Our target is a YgiT-type zinc finger protein from the Rhizobium/Agrobacterium group, or possibly one domain of it. The site combines a helical face, neighbouring strands and a loop, and the binder is a nanobody. Every structure and binding effect we discuss is computed, not measured.

The target: MDLTDKAESKCVVVDCGICGSPGAMESIETDNFTYGSGDDSVVLSVLVPVVSCSVCEEAYTGEAAEIIRDAAVRQHLASL

The starting nanobody: QVQLVESGGGLVRTGGSLRLSCAASGSDSSILLVKWYRQAPGLQREWIATIIIDGYTEYASSVEGRFTGSRENEETVYLYLNNLEPEDTAVYYCEVLILGTNRYYWGQGTQVTVSS

This is the structural model for those sequences.
């Protein structure tokens, strides 16, 4: 039985943006993404809200995740 | 159901400090990001800081080095205002994105007044 006393276990019920199901779950998850190309690329790690739907079996991120990823890129560029 | 309250403003002398608070209330509120703005009389609202859930912060050049944002917990974010100057006098607002919502919330604002 999973415990809900950790930050990564917090989730909220939302409507699925793909199929409309009222029982999708939005939670904070780690997202690793590559910035740049070729030998100069880097992997950046962020915490973003992810919606997971058990009805249509899709998982997706939205505008909030894009904002957070963009901030991580700016932070990376400023550190160079 | 979700309410957002800014607090911590007040009257302070030049060189003084204040701590502003942006707090979300309501069951299971979890702040994803906070944008701080301020508006002085007769001027346009000015973005000053962004604090994101993972601890990343950004500042406008007018306040960088003097203001520091930090996340206290899932429902509360602070903005520390140091070395205040009369030009920092304004109403300070937070705009907040909360997990599970599809919109931003704004507070009522908190007045900061810096005297010489």
């Amino acid at each position: 039985m999973d415990l809900t006393d950790k930050a990564e276990s917090k989730c909220v019920v939302v409507d699925c943006g793909i199929c409309g199901s009222p029982g999708a779950m939005e939670s904070i998850e780690t997202d690793n993404f590559t910035y740049g190309s070729g030998d100069d690329s880097v992997v950046l790690s962020v915490l973003v809200p992810v919606v997971s739907c058990s009805v249509c079996e899709e998982a997706y991120t939205g505008e909030a995740a894009e904002i957070i990823r963009d901030a991580a890129v700016r932070q990376h560029l400023a550190s160079l | 159901q979700v309410q957002l309250v800014e607090s911590g403003g007040g009257l302070v002398r030049t060189g003084g400090s204040l701590r502003l608070s942006c707090a979300a209330s309501g069951s299971d509120s979890s702040i994803l990001l906070v944008k701080w703005y301020r508006q002085a009389p007769g001027l346009q609202r000015e973005w000053i800081a962004t604090i994101i859930i993972d601890g990343y912060t950004e500042y406008a050049s007018s306040v960088e080095g003097r203001f520091t944002g930090s996340r206290e917990n899932e429902e509360t974010v602070y903005l520390y205002l140091n070395n205040l100057e009369p030009e920092d006098t304004a109403v300070y607002y937070c705009e907040v994105l909360i997990l599970g919502t599809n919109r931003y919330y704004w507070g009522q604002g908190t007045q900061v007044t810096v005297s010489s």

Numbering runs sequentially along each chain, without an antibody scheme. On the target, the helical face runs from Glu63 to Gln75, the strands present Val12, Glu26, Ile28 and Pro49, and the loop carries Lys10. All changes are in the nanobody, and each mutant is compared with the parent sequence, the best so far.

## Mutant 1: CDR2

We begin with Y56I, which is predicted to improve binding. Tyrosine rests against the target's Ala71 and Gln75. Isoleucine keeps both and adds Ala72, perhaps because a branched side chain fits closely against these small residues. The binder's Asp54 also gains a hydrogen bond to the backbone of target Leu47. This becomes the parent sequence.

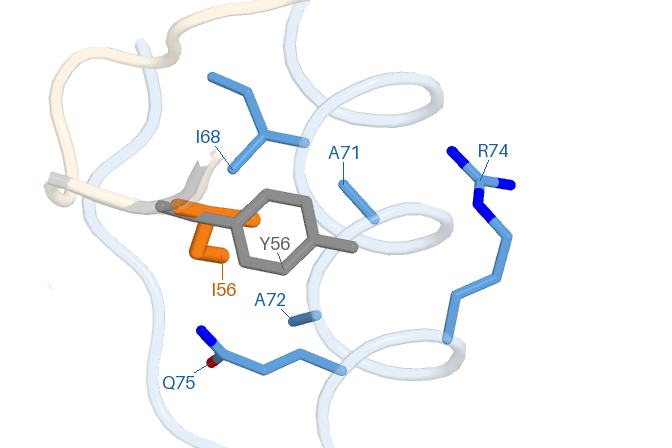
Y56I beside target Ala71, Ala72 and Gln75, with the old side chain gray, the new one orange and the target's residues blue. The close-ups each come from a single predicted structure, whose polar contacts are dashed; a bond that most other predictions lack is treated as absent in the text.

## Mutant 2: all three loops

With L32I/L33I/I56Y/L97W, predicted affinity rises. Ile32 keeps the target's Ile28 and Pro49, while Ile33 extends from Ile67 to Ala64 and Ile68. Trp97 covers Glu63 as well as Ala64, and the binder's Leu99 picks up target Pro49. Restoring Tyr56 gives up Ala72, and the Asp54 hydrogen bond goes. Broader packing plausibly outweighs those losses, though no single change can take credit. We carry all four forward.

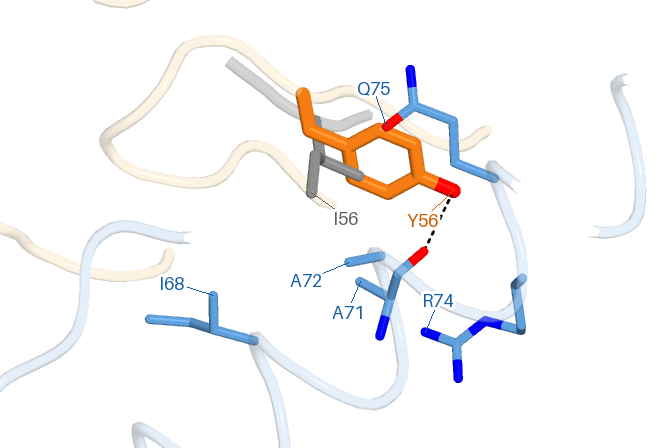
I56Y against target Ala71, Ala72 and Gln75.

## Mutant 3: CDR3

W97K is expected to hurt. Lysine still meets the target's Ala64 but loses Glu63, forming no salt bridge with it. A broad ring seems more useful here than a positive charge.

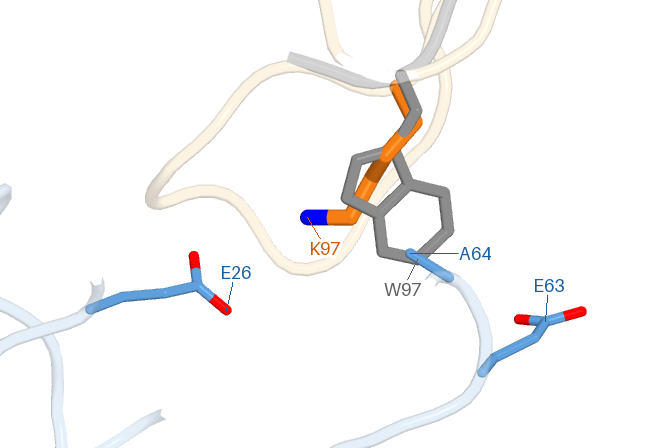
W97K near target Glu63 and Ala64.

## Mutant 4: CDR3

Y104F is predicted to bind better. Either ring lies on the target's Ile67, so removing the hydroxyl may simply suit a hydrophobic neighbour. Elsewhere, the binder's Asp28 gains a salt bridge to target Lys10. Phe104 joins the parent sequence.

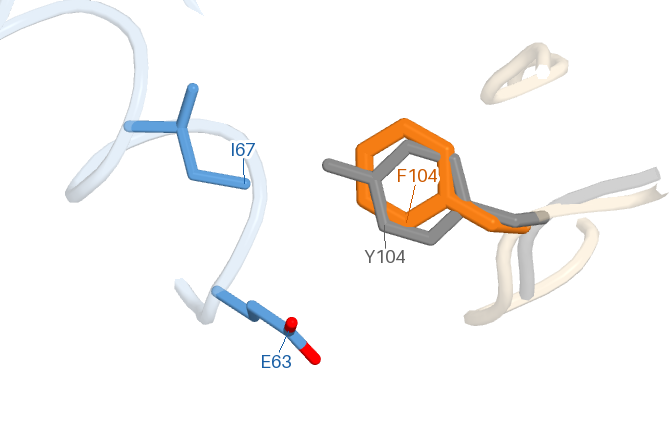
Y104F beside target Glu63 and Ile67.

## Mutant 5: CDR2

Y56W leaves predicted affinity about where it was. Tryptophan holds the target's Gln75 but lets go of Ala71. The extra bulk apparently buys nothing, so we keep tyrosine.

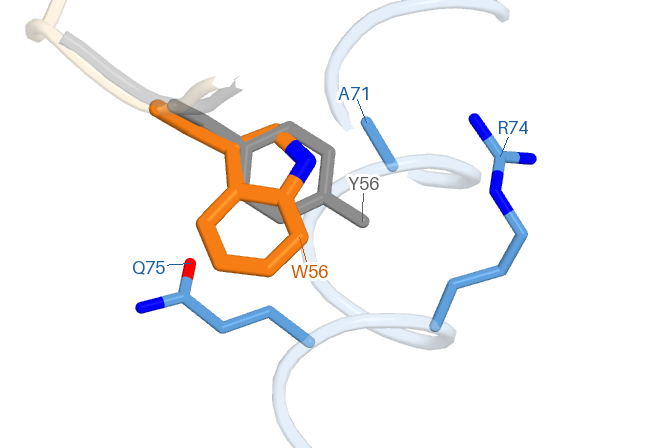
Y56W near target Ala71 and Gln75.

## Mutant 6: all three loops

S30L/I33K/D54E/W97N is predicted to impair binding severely. No reliable bound structure emerges, so we can only reason from the parent. Ser30 and Asp54 hardly engage the target. Likelier culprits are Lys33, bringing charge to the target's Ala64, Ile67 and Ile68, and Asn97, giving up the large ring.

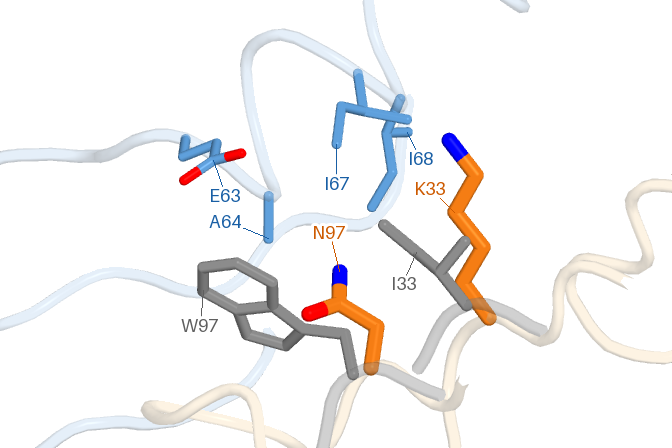
I33K and W97N, laid onto the parent's pose, near target Glu63, Ala64, Ile67 and Ile68.

## Mutant 7: CDR1 and CDR2

For S30R/I32L/I33V/I53G, predicted affinity falls sharply, and the model cannot place the nanobody with confidence. Glycine removes a side chain that touched the target's Ile28, valine shortens the reach toward the helix, and arginine brings positive charge near target Lys10. Any of these could contribute.

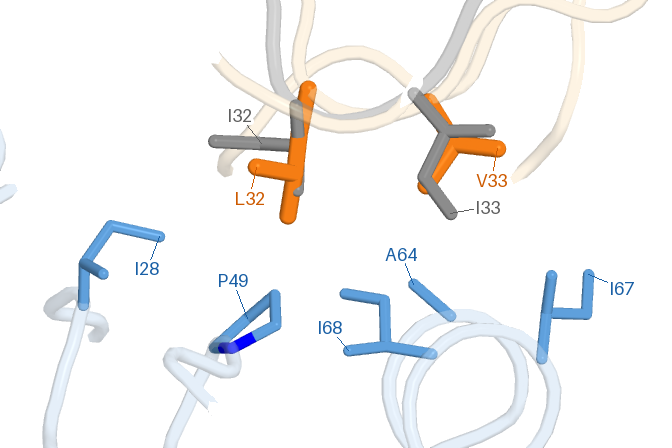
I32L and I33V with target Ile28, Pro49, Ala64, Ile67 and Ile68.

## Mutant 8: all three loops

S30A/Y56P/L99Y/F104I is expected to hurt badly. Tyr99 hydrogen-bonds to the backbone of target Lys10 and Glu26, but leaves Pro49 and moves onto Ile28, which the binder's Ile32 and Ile53 both lose. Ile104 drops target Ile67, Ala30 makes no lasting contact, and Pro56 retains tyrosine's partners. The new hydrogen bonds apparently cannot pay for the disrupted packing.

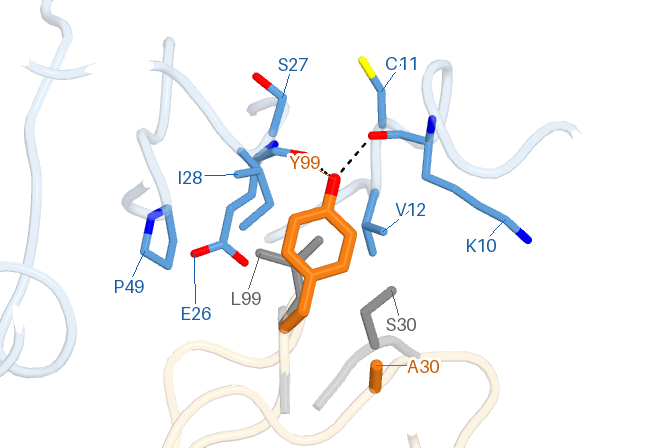
L99Y and S30A near target Lys10, Val12, Glu26 and Ile28.

## Mutant 9: all three loops

I32Y/I53V/Y56S/F104M is predicted to bind far worse, with no dependable complex to inspect. Tyrosine may crowd the target's Ile28 and Pro49, while the other changes shrink a side chain or remove a ring. We cannot separate their effects.

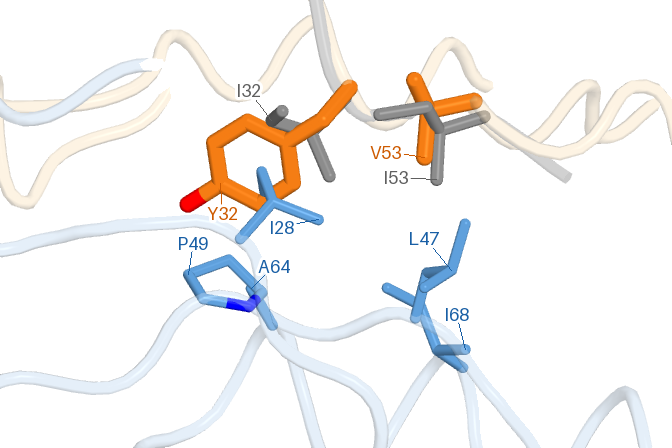
I32Y and I53V around target Ile28, Leu47 and Pro49.

## Mutant 10: CDR2

The single change I52D is predicted to impair binding drastically. Isoleucine sits against the target's Ile68; with aspartate, no convincing pose remains. The likely cost is burying a carboxylate on a surface that offers it no polar partner.

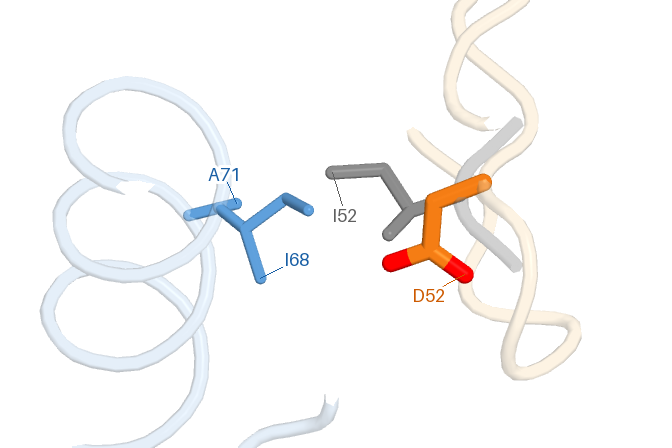
I52D, laid onto the parent's pose, beside target Ile68 and Ala71.

## Mutant 11: all three loops

Predicted affinity falls with D28S/I32L/E58D/F104R. Ser28 and Asp58 lose the salt bridges to target Lys10 and Arg74, and Leu32 keeps Pro49 but loses Ile28. Arg104 trades packing on Ile67 for a salt bridge to Glu63. The binder's Trp97 gains contacts with both of those target residues, yet the combination still comes out behind.

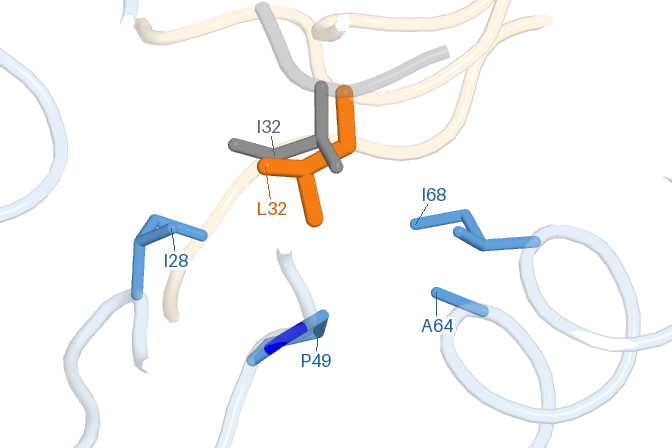
I32L near target Ile28 and Pro49.

## Mutant 12: CDR2

E58Y makes little predicted difference. Tyrosine replaces the salt bridge to target Arg74 with packing on Arg74 and Ala71, which may offset the loss. Both salt bridges to target Lys10 also disappear, as does the contact between binder Ile53 and target Ile28. The parent sequence stands.

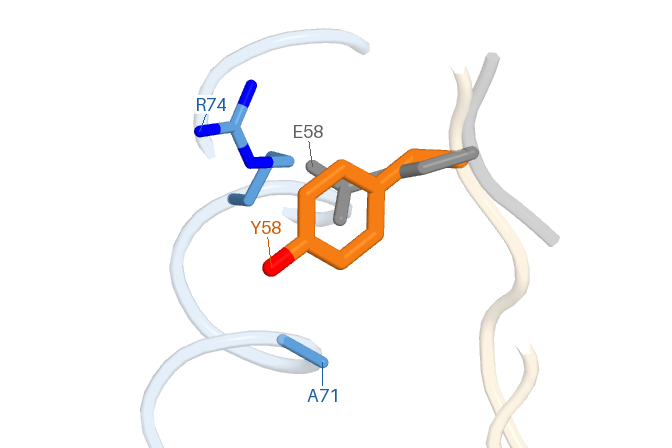
E58Y beside target Ala71 and Arg74.

## Mutant 13: CDR3

G100Y is expected to hurt a great deal. Glycine's backbone hydrogen-bonds to the target's Glu26. Tyrosine loses that bond, instead contacting Val12 and Lys10 and bonding to the latter's backbone. The binder's Leu99 slides onto target Ile28, while Ile32 and Ile53 come off it. The loop probably needs glycine's smallness or flexibility to seat itself.

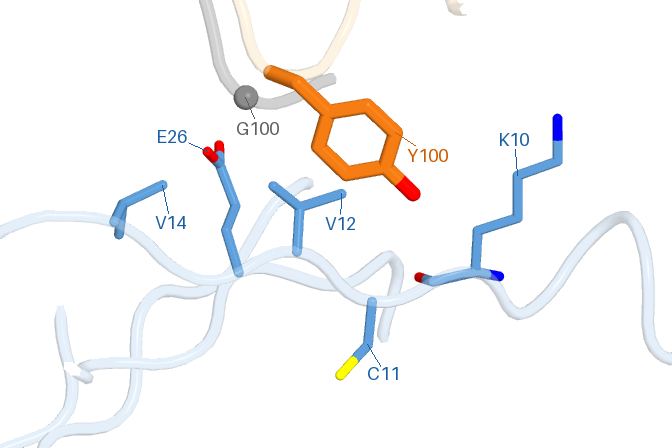
G100Y among target Lys10, Val12 and Glu26.

## Mutant 14: all three loops

D28E/Y56T/W97F/G100M is predicted to bind much worse. Met100 loses the bond to target Glu26 and only grazes Val12 and Val14. Glu28 loses the Lys10 salt bridge, Thr56 leaves Ala71, and Phe97 exchanges Glu63 for Pro49. Despite new contacts elsewhere, the result fits a need for glycine at 100, without isolating it.

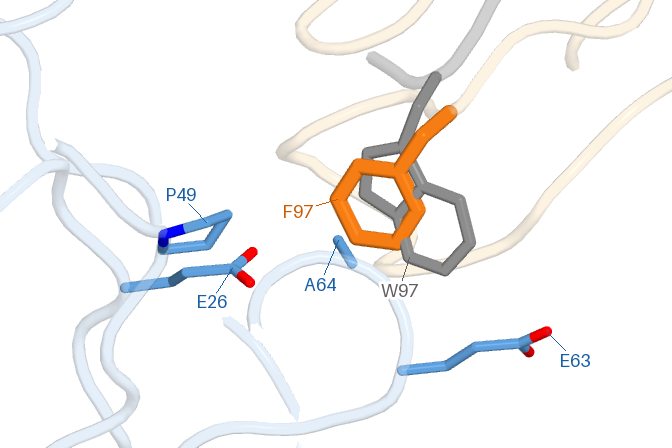
W97F near target Pro49, Glu63 and Ala64.

## Mutant 15: all three loops

With I33L/D54P/Y56F/L99F, predicted affinity drops steeply. The nanobody shifts: Leu33 loses the target's Ile68, Phe56 loses Ala71, and Pro54 finds no stable partner. Phe99 leaves Lys10 and Pro49 for Ser27 and Ile28. Again, a ring at 99 accompanies the binder's Ile32 and Ile53 losing target Ile28, which suggests crowding.

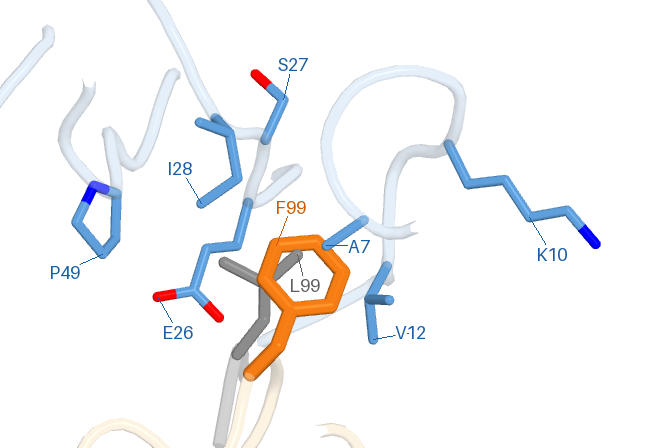
L99F among target Val12, Glu26, Ser27 and Ile28.

## Mutant 16: CDR1

S29H is predicted to be roughly neutral. Serine and histidine both just brush the target's Lys10, so this side chain probably contributes little. We keep serine.

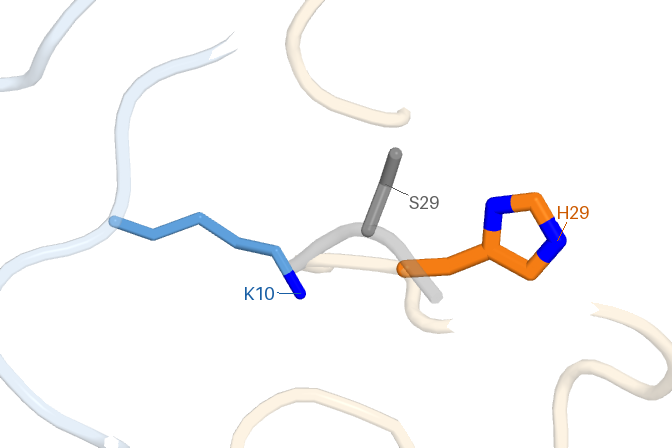
S29H near target Lys10.

## Mutant 17: CDR3

L99P is predicted to impair binding greatly. Leucine nestles among the target's Lys10, Val12, Glu26 and Pro49, whereas proline makes only glancing contacts. The pose moves, and binder Ile53 and Trp97 lose contacts too. Proline probably both underfills the space and constrains the loop.

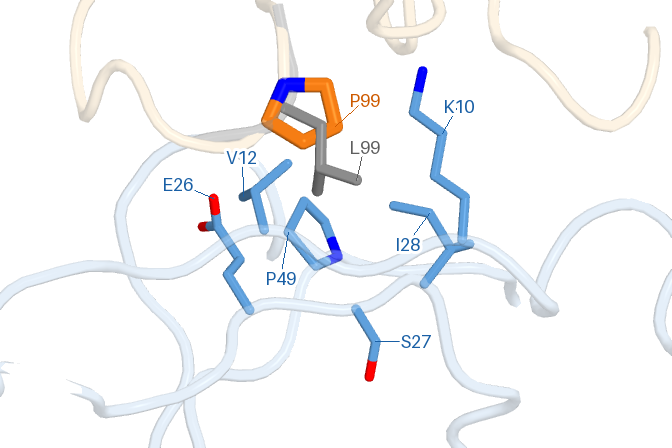
L99P near target Lys10, Val12, Glu26 and Pro49.

## Mutant 18: CDR1 and CDR2

S29D/I32W/I52L/Y56Q is expected to hurt severely, and yields no trustworthy pose. Tryptophan may be too large for the space by target Ile28 and Pro49, and leucine may fit Ile68 differently, but these are guesses among four changes.

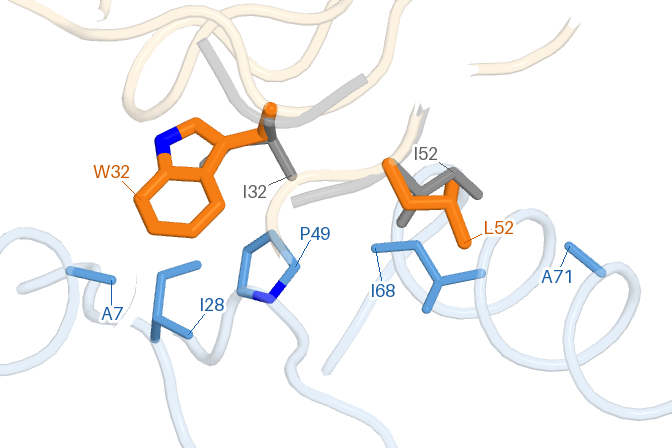
I32W and I52L with target Ile28, Pro49 and Ile68.

## Mutant 19: CDR2

Under E58D, predicted affinity holds about steady. The shorter acid scarcely reaches the target's Arg74, and that salt bridge vanishes along with both to Lys10. These charge pairs therefore look dispensable, and the decline in mutant 11 probably involves its other changes.

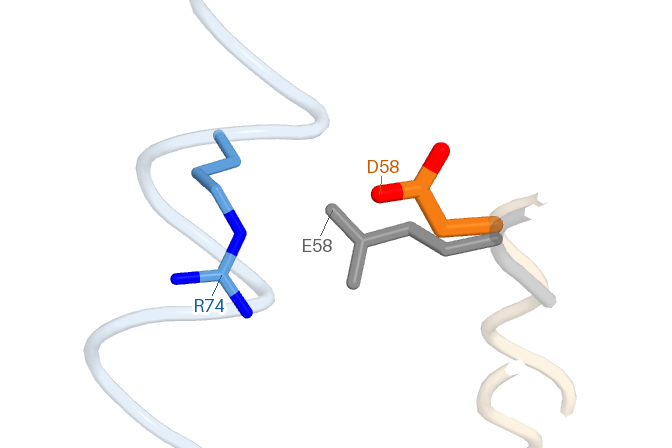
E58D beside target Arg74.

## What the predictions favor

The best design is mutant 4, which differs from the start by L32I/L33I/L97W/Y104F. It is predicted to bind far better than the start, with moderate confidence in the modelled interface.

Its sequence: QVQLVESGGGLVRTGGSLRLSCAASGSDSSIIIVKWYRQAPGLQREWIATIIIDGYTEYASSVEGRFTGSRENEETVYLYLNNLEPEDTAVYYCEVWILGTNRFYWGQGTQVTVSS

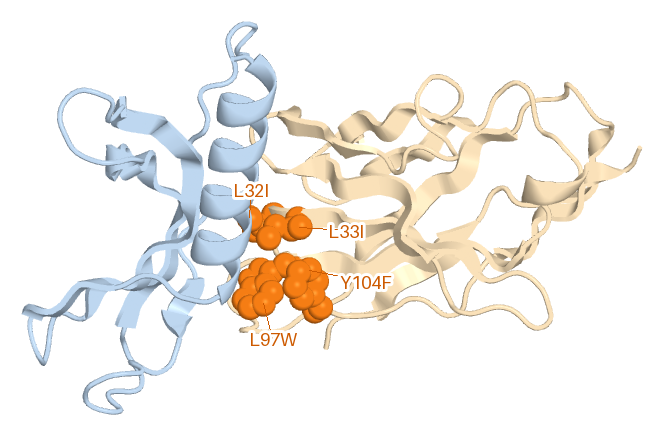
The final complex, with the target pale blue, the binder pale orange and the side chains that differ from the start as orange spheres.

The predictions favor close hydrophobic packing on two surfaces. On the target's helix, the binder's Ile33 and Ile52 cover the patch formed by Ala64, Ile67 and Ile68, with a broad ring at 97 and phenylalanine at 104. On the strands, binder Ile32 and Ile53 share target Ile28, Leu99 fills the space by Val12 and Pro49, and Gly100 bonds through its backbone to Glu26. The isoleucines at 32, 33 and 53 are tested only in combinations, so their individual roles are less certain.

Binder positions 29, 56 and 58 tolerate some variety, and the salt bridges appear to matter less than the packing. The predictions argue against aspartate at 52, lysine at 97, proline at 99 and bulk at 100, and more tentatively against large rings at 32 or 99.